The target is a dehydratase from an Actinomycetota bacterium, and the chain shown may be only one domain of it.

Target sequence: MTLISYCDLHVGLELPAQEFVFTRVDLIKYAGASGDFNVIHWNERVATEVGLPSVIAHGMLTMGTVIRVVTDWLGDPGKITSYSARFTRPIPVPDSDEGATIKVTAKITELLENNQAVISILAIHNDVTVLAKTVVTVTLAS

The binder is a nanobody, numbered here straight along its chain rather than by an antibody scheme.

Starting nanobody: DVQLQESGGGLVQAGGSLRLSCAASGSIDGYDVKGWWRQAPGKEREFVARIMEMELEKLADSVKGRFTISIDSAENTLALQMNRLKPEDTAVYYCFAIGRHHYWGQGTQVTVSS

The predicted pose of the binder on its target:
Amino acid sequence: MTLISYCDLHVGLELPAQEFVFTRVDLIKYAGASGDFNVIHWNERVATEVGLPSVIAHGMLTMGTVIRVVTDWLGDPGKITSYSARFTRPIPVPDSDEGATIKVTAKITELLENNQAVISILAIHNDVTVLAKTVVTVTLAS
Amino acid sequence: DVQLQESGGGLVQAGGSLRLSCAASGSIDGYDVKGWWRQAPGKEREFVARIMEMELEKLADSVKGRFTISIDSAENTLALQMNRLKPEDTAVYYCFAIGRHHYWGQGTQVTVSS
């Protein structure tokens, strides 16, 4: 177990990349857990009628999933002091076992006073960025 | 249930502009997908525009570059700005909101004369 130390960080340091997969079953599970039963997440007829390519993943599920690139690195999600994102594209989730794959990378973009670091997250689906301005601030031990 | 009320329809000359508004009985921000359909006499309804997350918009190919969709959170309204109108834009325009169910307004008539 290696503790992340503030003094070992530098701007441009890359966190370990991860991939995450959403399937239609994952969206059903999230709907039940969150109470978000918007029909665009489970009803393909309605989703396509309102101009979406298919059923799409919940935005909050996506945020809660991609943050794991940081929390797995930290070991303690309680060290996150802020987390913001902007959704730039819906994530279509096909009716398939393969689902939709989100490739996630992250890097340190700023080192601040009081042992804080700013991390930028990049989330890619089918070679297209699906979250913009996805920024996390963490406080680390000395 | 939300009630949706369209306004701003009317008669306009080809090349003209109209702005449609849709007022909601509850907060419009509570619905993830909002938009507009239209239906001309004897035709199936067709998608015109939708917006998600205040800024993720999609317009039908037939109206791209001429129509703009927007949300005014302060006024709690969804708007459709229609420019360079054509006779084929003549239809009843309905706003919709999508949540656990999908809701429609009663429609507003837009007539574009040649």

Every structure and every effect I describe was computed, the effects coming from an interface score given by a structure prediction model, and no experiment has confirmed any of them.

The first round was a single swap, R50M, in the second binding loop, CDR2. In the starting design, the side chain of the binder's Arg50 hydrogen-bonded to the backbone of the target's Gly51, in the loop just after a helix. What happens when that long, charged side chain becomes a greasy one of similar length? Think of R50M as a downgrade to binding, at least in the prediction. The starting design stayed the incumbent. The model gave no pose for Met50 that we could trust, so its new contacts are unknown. The likely reason is simple: methionine's side chain cannot make the hydrogen bond that arginine made.

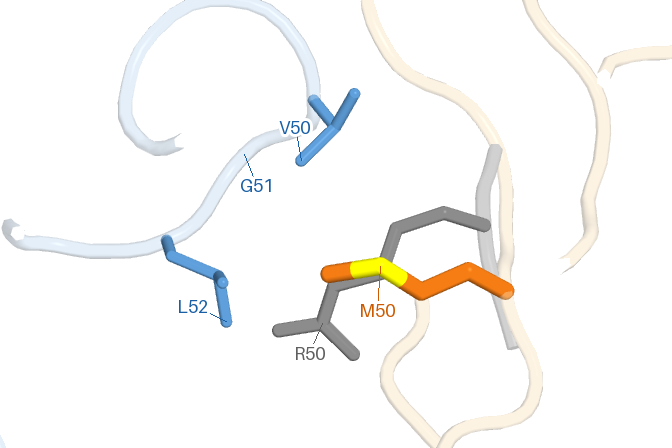
Close-up of R50M, with the old side chain in gray, the new one in orange and the target's Val50, Gly51 and Leu52 in blue. Only one of the repeated predictions is pictured each time, with dashes for its possible hydrogen bonds; only those that persist from model to model count as bonds in the text.

The second round moved to CDR3, the third binding loop, with H102L. The binder's His102 sat near its end and made only glancing contact with Val46, on a helix of the target. The swap put a purely hydrophobic side chain there. The verdict on H102L was stabilizing for binding, as predicted, and it became the new incumbent. Leu102 now packed against the target's Val46. Nearby, the binder's Ile98 also picked up packing on the target's Val39 and Ile40. I would infer that a greasy side chain simply suits a greasy neighbor better than a polar ring does.

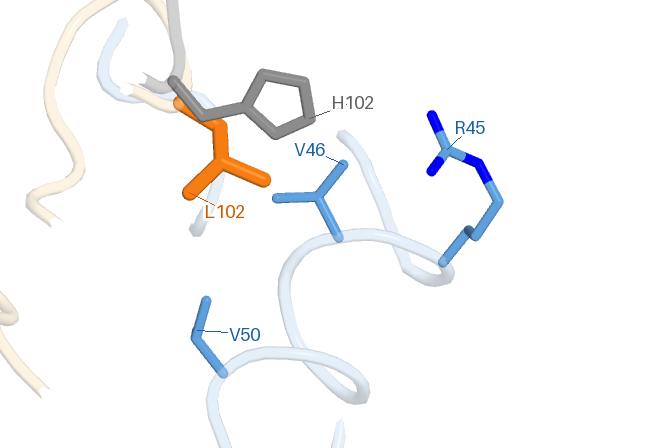
Close-up of H102L, with the target's Arg45, Val46 and Val50.

Round three tried D32S in CDR1, on top of Leu102. The binder's Asp32 hydrogen-bonded to the target's Asn38, but it also sat close to the target's Asp36, and two negative charges repel. Serine is smaller and uncharged, yet still polar. For the D32S mutant, predicted target binding was preserved: about the same as before, so the incumbent kept its aspartate. Ser32 held on to the hydrogen bond with Asn38, while the backbone hydrogen bond from the binder's Ile98 to that same Asn38 disappeared. Relief from the like charge may have been offset by that loss, though the contacts can't settle it.

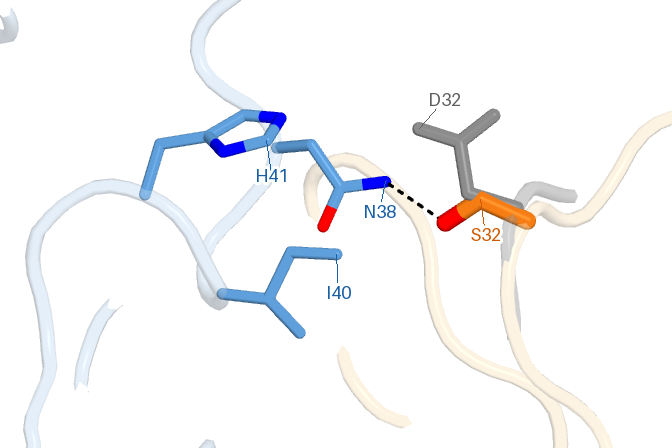
Close-up of D32S, with the target's Asn38, Ile40 and His41.

Round four combined three swaps: D32S again, R50E and E55D. You have met the first two positions. The third, the binder's Glu55 in CDR2, formed a salt bridge with Arg86, on a strand of the target. So one swap removed a charge, one reversed a charge, and one kept the charge but shortened the side chain. Against the target, this triple variant was predicted to perform far worse than the incumbent, which stayed put. None of the three new residues had a reliable modelled position, so we can't say what they touched. D32S had been neutral by itself, which points suspicion at the other two, and R50E again gave up the arginine. Still, this round can't divide the blame between them.

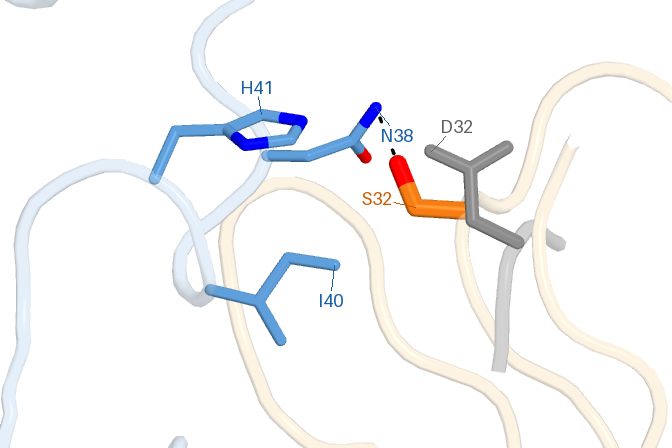
Close-up of D32S from the triple variant, with the target's Asn38, Ile40 and His41.

Round five was another trio: D32G, L56V and G99S. Asp32 you know. The binder's Leu56, in CDR2, packed on the target's Thr88. Gly99, in CDR3, paired backbone to backbone with the target's Val39. The call on D32G, L56V and G99S together was no difference in predicted binding, and the incumbent stood. Gly32 had no steady contact with the target, Val56 still packed on Thr88, and Ser99 kept the backbone pairing. That pairing doesn't depend on a side chain, which may be why serine was tolerated. With three swaps at once, though, a small gain and a small loss could be hiding each other.

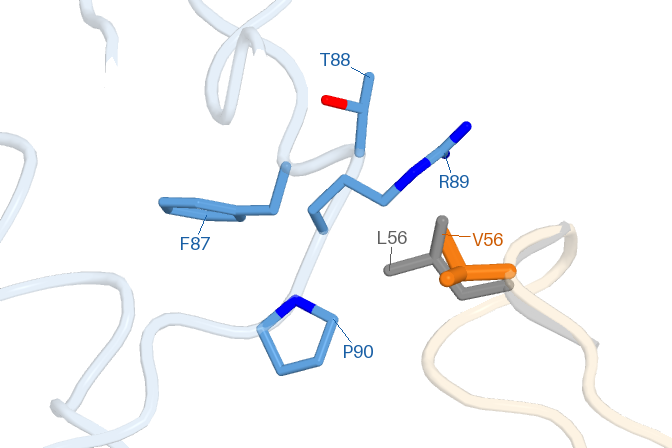
Close-up of L56V, with the target's Phe87, Thr88, Arg89 and Pro90.

Round six stayed in CDR2 with M54K and L56M. The binder's Met54 had no steady contact with the target, and Leu56 was still packed on Thr88. One swap added a positive charge; the other exchanged a branched greasy side chain for a longer, more flexible one. Together, M54K and L56M were predicted to strengthen binding to the target, and both were carried forward. Met56 now reached the target's Phe87, Thr88 and Arg89, while Lys54 still touched nothing steadily. The backbone hydrogen bond from Ile98 to Asn38 was absent from this model. The wider reach of methionine is the natural explanation, but the two swaps were never separated, so the credit stays shared.

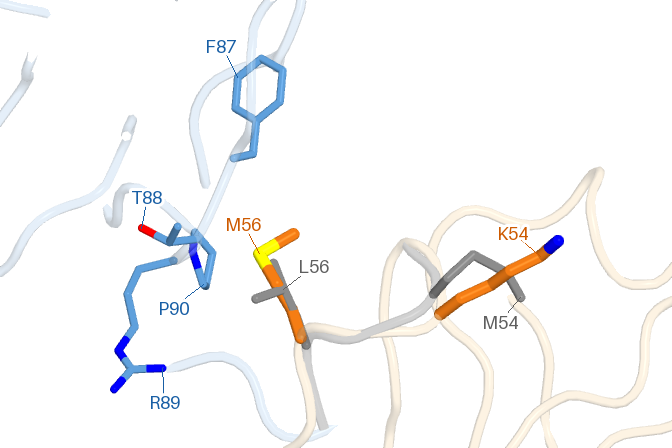
Close-up of L56M and M54K, with the target's Phe87, Thr88, Arg89 and Pro90.

Round seven was K58Y, at the far end of CDR2. The binder's Lys58 just grazed the target's Gly51. Would a large aromatic ring find more to hold? Think of K58Y as a neutral edit for predicted binding; the incumbent kept its lysine. Tyr58 grazed Gly51 much as the lysine had, and the binder's Ile98 lost its packing on the target's Val50. Glycine has no side chain, so there was probably little there for a ring to pack against.

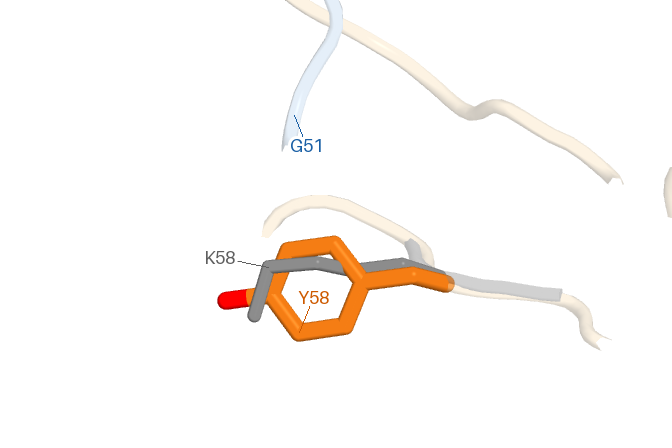
Close-up of K58Y, with the target's Gly51.

Round eight paired E53D with G99D. The binder's Glu53, in CDR2, had no steady contact with the target. Gly99 now made two backbone hydrogen bonds, one to the target's Asn38 and one in the pairing with Val39. The verdict on E53D with G99D was neutral for predicted binding, and neither was kept. Asp53 still touched nothing steadily. Asp99 kept the pairing with Val39 but lost the bond to Asn38. As with serine earlier, the surviving contact was a backbone one, so the new side chain may have mattered little.

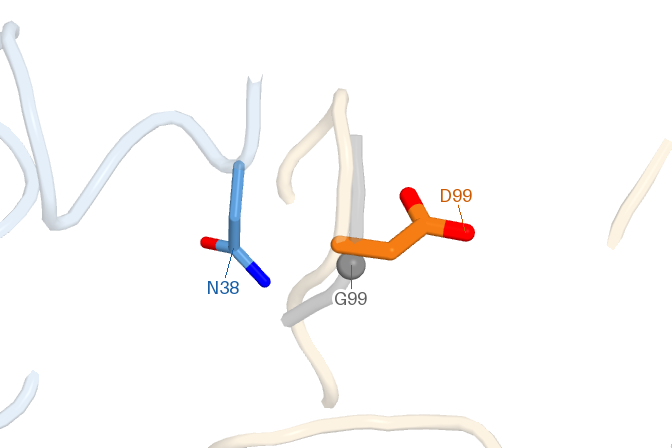
Close-up of G99D, with the target's Asn38.

Round nine brought G99D back, this time beside I98V. The binder's Ile98 packed on the target's Val39, Ile40 and Val50, right in the middle of the greasy patch, and valine is slightly smaller. For the I98V and G99D mutant, target binding was predicted to be enhanced, and both swaps joined the incumbent. Here is the puzzle: Val98 packed only on Val50, so contacts were lost, and Asp99 again kept just the pairing with Val39. The contacts don't explain the gain. G99D had shown no benefit alongside E53D, which hints at I98V or at the two acting together, but nothing isolated either one.

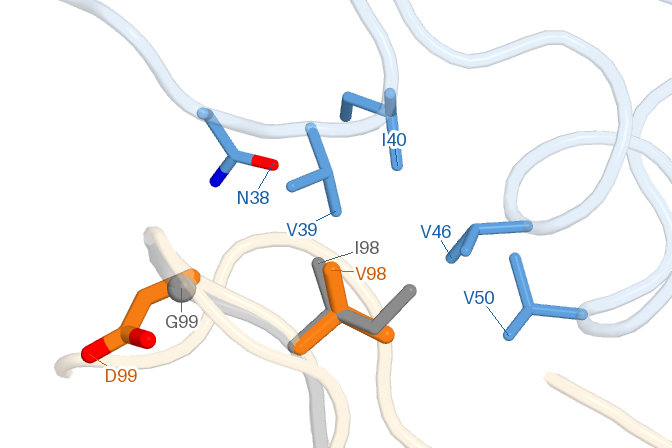
Close-up of I98V and G99D, with the target's Asn38, Val39, Ile40, Val46 and Val50.

Round ten went back to position 102 with L102I. The binder's Leu102 packed on the target's Val46, and isoleucine is the same size with its branch in a different place. Against the target, the L102I variant was predicted to perform on par with the incumbent, and leucine stayed. Ile102 packed on Val46 just as leucine had. Equal size and equal greasiness probably account for the tie.

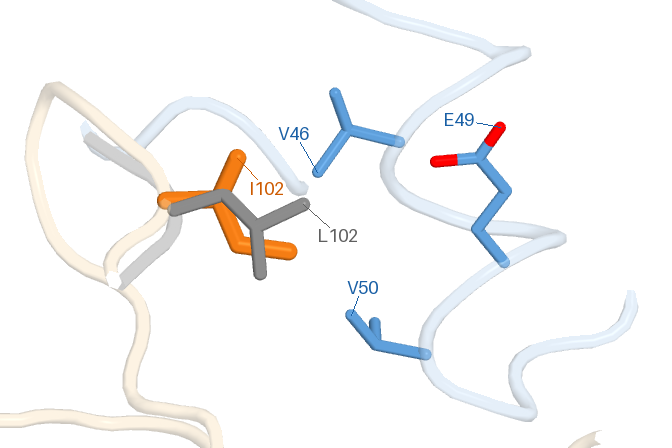
Close-up of L102I, with the target's Val46, Glu49 and Val50.

Round eleven joined E55R to D99Q. The binder's Glu55 still held its salt bridge with the target's Arg86, and Asp99 its backbone pairing with Val39. The first swap reversed a charge; the second removed one. The call on E55R with D99Q was worse, and by a large margin in the prediction, so the incumbent was unchanged. Neither new residue had a dependable modelled position. Arg55 would put a positive charge where its partner is also positive, which is a plausible cause, but D99Q came along with it and can't be cleared.

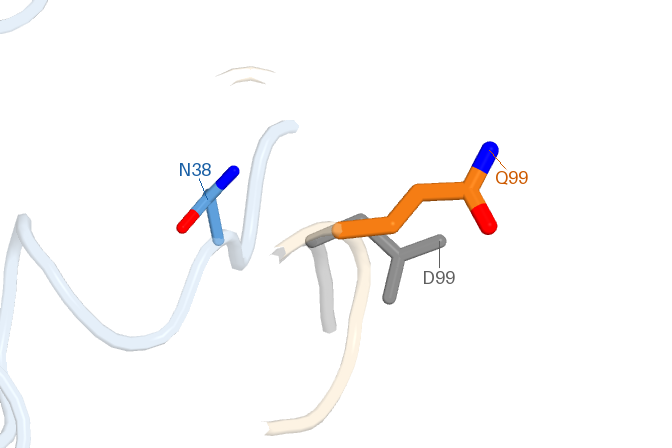
Close-up of D99Q, the variant laid onto the earlier design's pose, with the target's Asn38.

Round twelve took V33T in CDR1 and R100G in CDR3. The binder's Val33 packed on the target's Ile40 and Val50. The side chain of Arg100 hydrogen-bonded to the backbone of Gly35, in a loop of the target. Together, V33T and R100G were predicted to weaken binding to the target severely, and the incumbent held. The whole binder settled into a different pose. There, Thr33 hydrogen-bonded to the backbone of Val50, and Gly100 only brushed Ile40, His41 and Ile56. One swap put a polar group in a greasy spot and the other deleted a long side chain; either could have unsettled the pose.

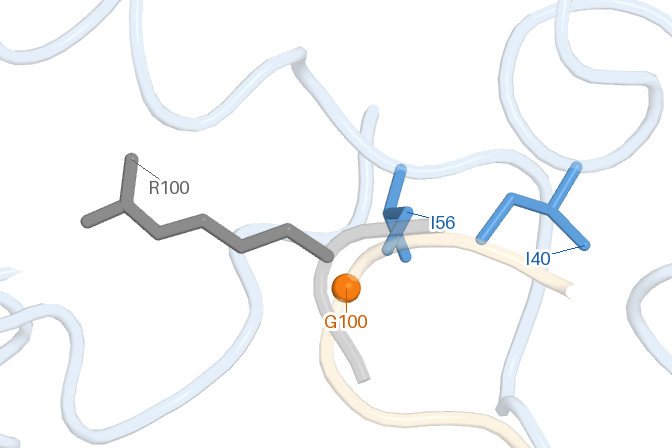
Close-up of R100G, the old binder laid onto the new pose, with the target's Ile40 and Ile56.

Round thirteen tested position 55 alone with E55Q, which keeps nearly the same shape but drops the charge of the salt bridge to Arg86. Think of E55Q as a neutral edit for binding, so far as the model can tell; glutamate remained in the incumbent. Gln55 hydrogen-bonded to the target's Arg86 instead. It seems a polar partner of the right length could stand in for the charged one.

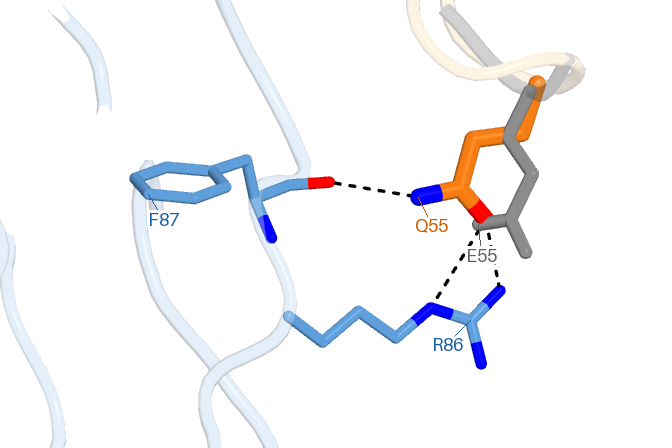
Close-up of E55Q, with the target's Arg86 and Phe87.

Round fourteen paired I28V with M52L. The binder's Ile28, in CDR1, had no steady contact, while Met52, in CDR2, packed on the target's Ile56. The verdict on I28V with M52L was neutral for predicted binding, and neither swap was kept. Val28 still touched nothing steadily. Leu52 kept Ile56 and added the target's Pro90. One greasy side chain had replaced another, which fits a small effect.

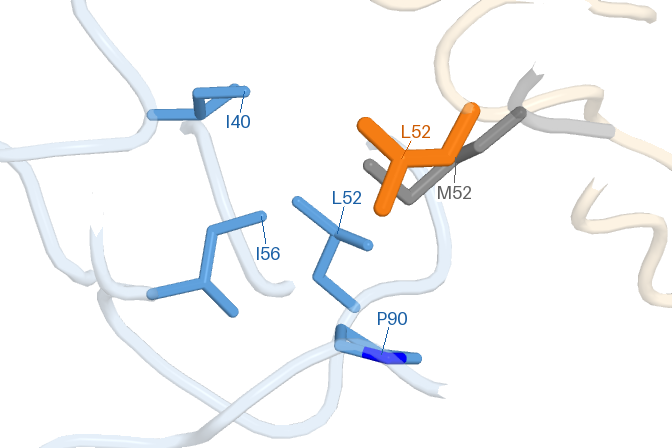
Close-up of M52L, with the target's Ile40, Leu52, Ile56 and Pro90.

Round fifteen gathered three swaps we had already seen in other company: D32S, M52L and K58Y. In the incumbent, Asp32 hydrogen-bonded to and packed on the target's Asn38, Met52 packed on Ile56, and Lys58 grazed Gly51. For this triple mutant, target binding was predicted to be enhanced, and all three swaps were carried forward. Ser32 kept the hydrogen bond to Asn38, Leu52 packed on both Ile56 and Pro90, and Tyr58 still only grazed Gly51. The extra packing from Leu52 may have helped, but each swap had looked neutral in its earlier setting, so the gain belongs to the set.

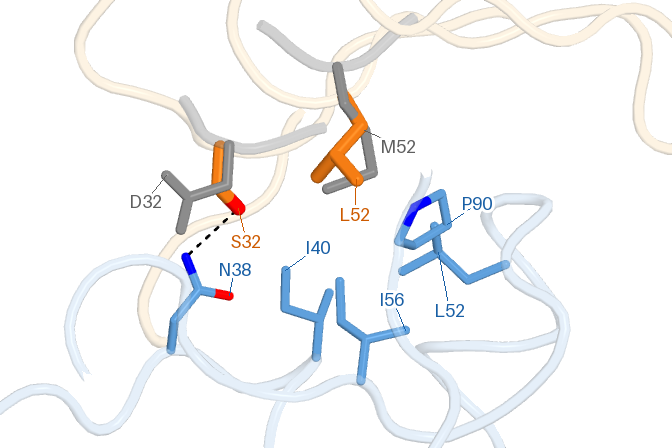
Close-up of M52L and D32S, with the target's Asn38, Ile40, Leu52, Ile56 and Pro90.

That was the last round, and its triple variant is the overall best, predicted to bind far better than the starting design. It carries D32S, M52L, M54K, L56M, K58Y, I98V, G99D and H102L.

Final nanobody: DVQLQESGGGLVQAGGSLRLSCAASGSIDGYSVKGWWRQAPGKEREFVARILEKEMEYLADSVKGRFTISIDSAENTLALQMNRLKPEDTAVYYCFAVDRHLYWGQGTQVTVSS

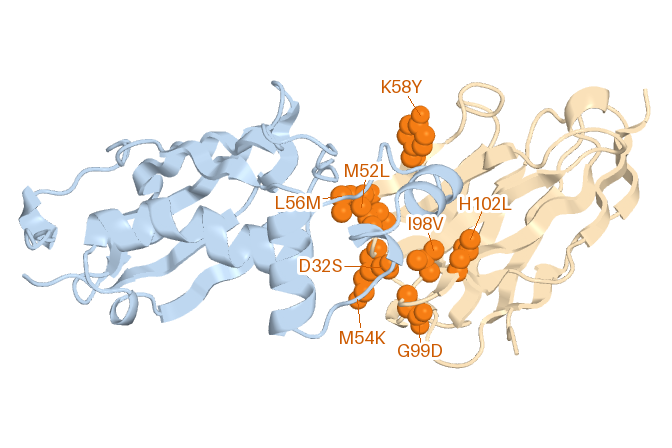
The whole final complex, with the target in pale blue, the binder in pale orange and the side chains that differ from the start shown as orange spheres.

So what does this target want from a binder? The predictions favor greasy side chains against its helix residues Val39, Ile40, Val46 and Val50. At binder position 102, leucine or isoleucine did equally well, and histidine did worse than leucine. Valine served at 98, though it arrived together with Asp99. Val33 is best left alone, with the caution that its threonine swap was tested only beside R100G. Phe47 and Phe96 also pack on Val50, but were never varied.

Around that patch, the predictions favor polar anchors. Keep arginine at 50, since methionine alone cost binding and glutamate appeared in a badly failing trio. At 55, glutamate or glutamine can meet the target's Arg86; arginine and the shorter aspartate each appeared only in combinations that fared far worse. Arg100 looks worth keeping, with the same caution as Val33. At 32, a small polar serine can hold Asn38 without aspartate's charge near Asp36.

Along the edge formed by Ile56, Phe87, Thr88, Arg89 and Pro90, the predictions favor flexible or branched greasy side chains: leucine or methionine at 52, and methionine at 56, whose gain was shared with M54K. Position 99 tolerated glycine, serine and aspartate while its backbone pairing with Val39 held, and position 58 accepted lysine or tyrosine. Above all, avoid losing Arg50, and be wary of placing a positive charge opposite Arg86.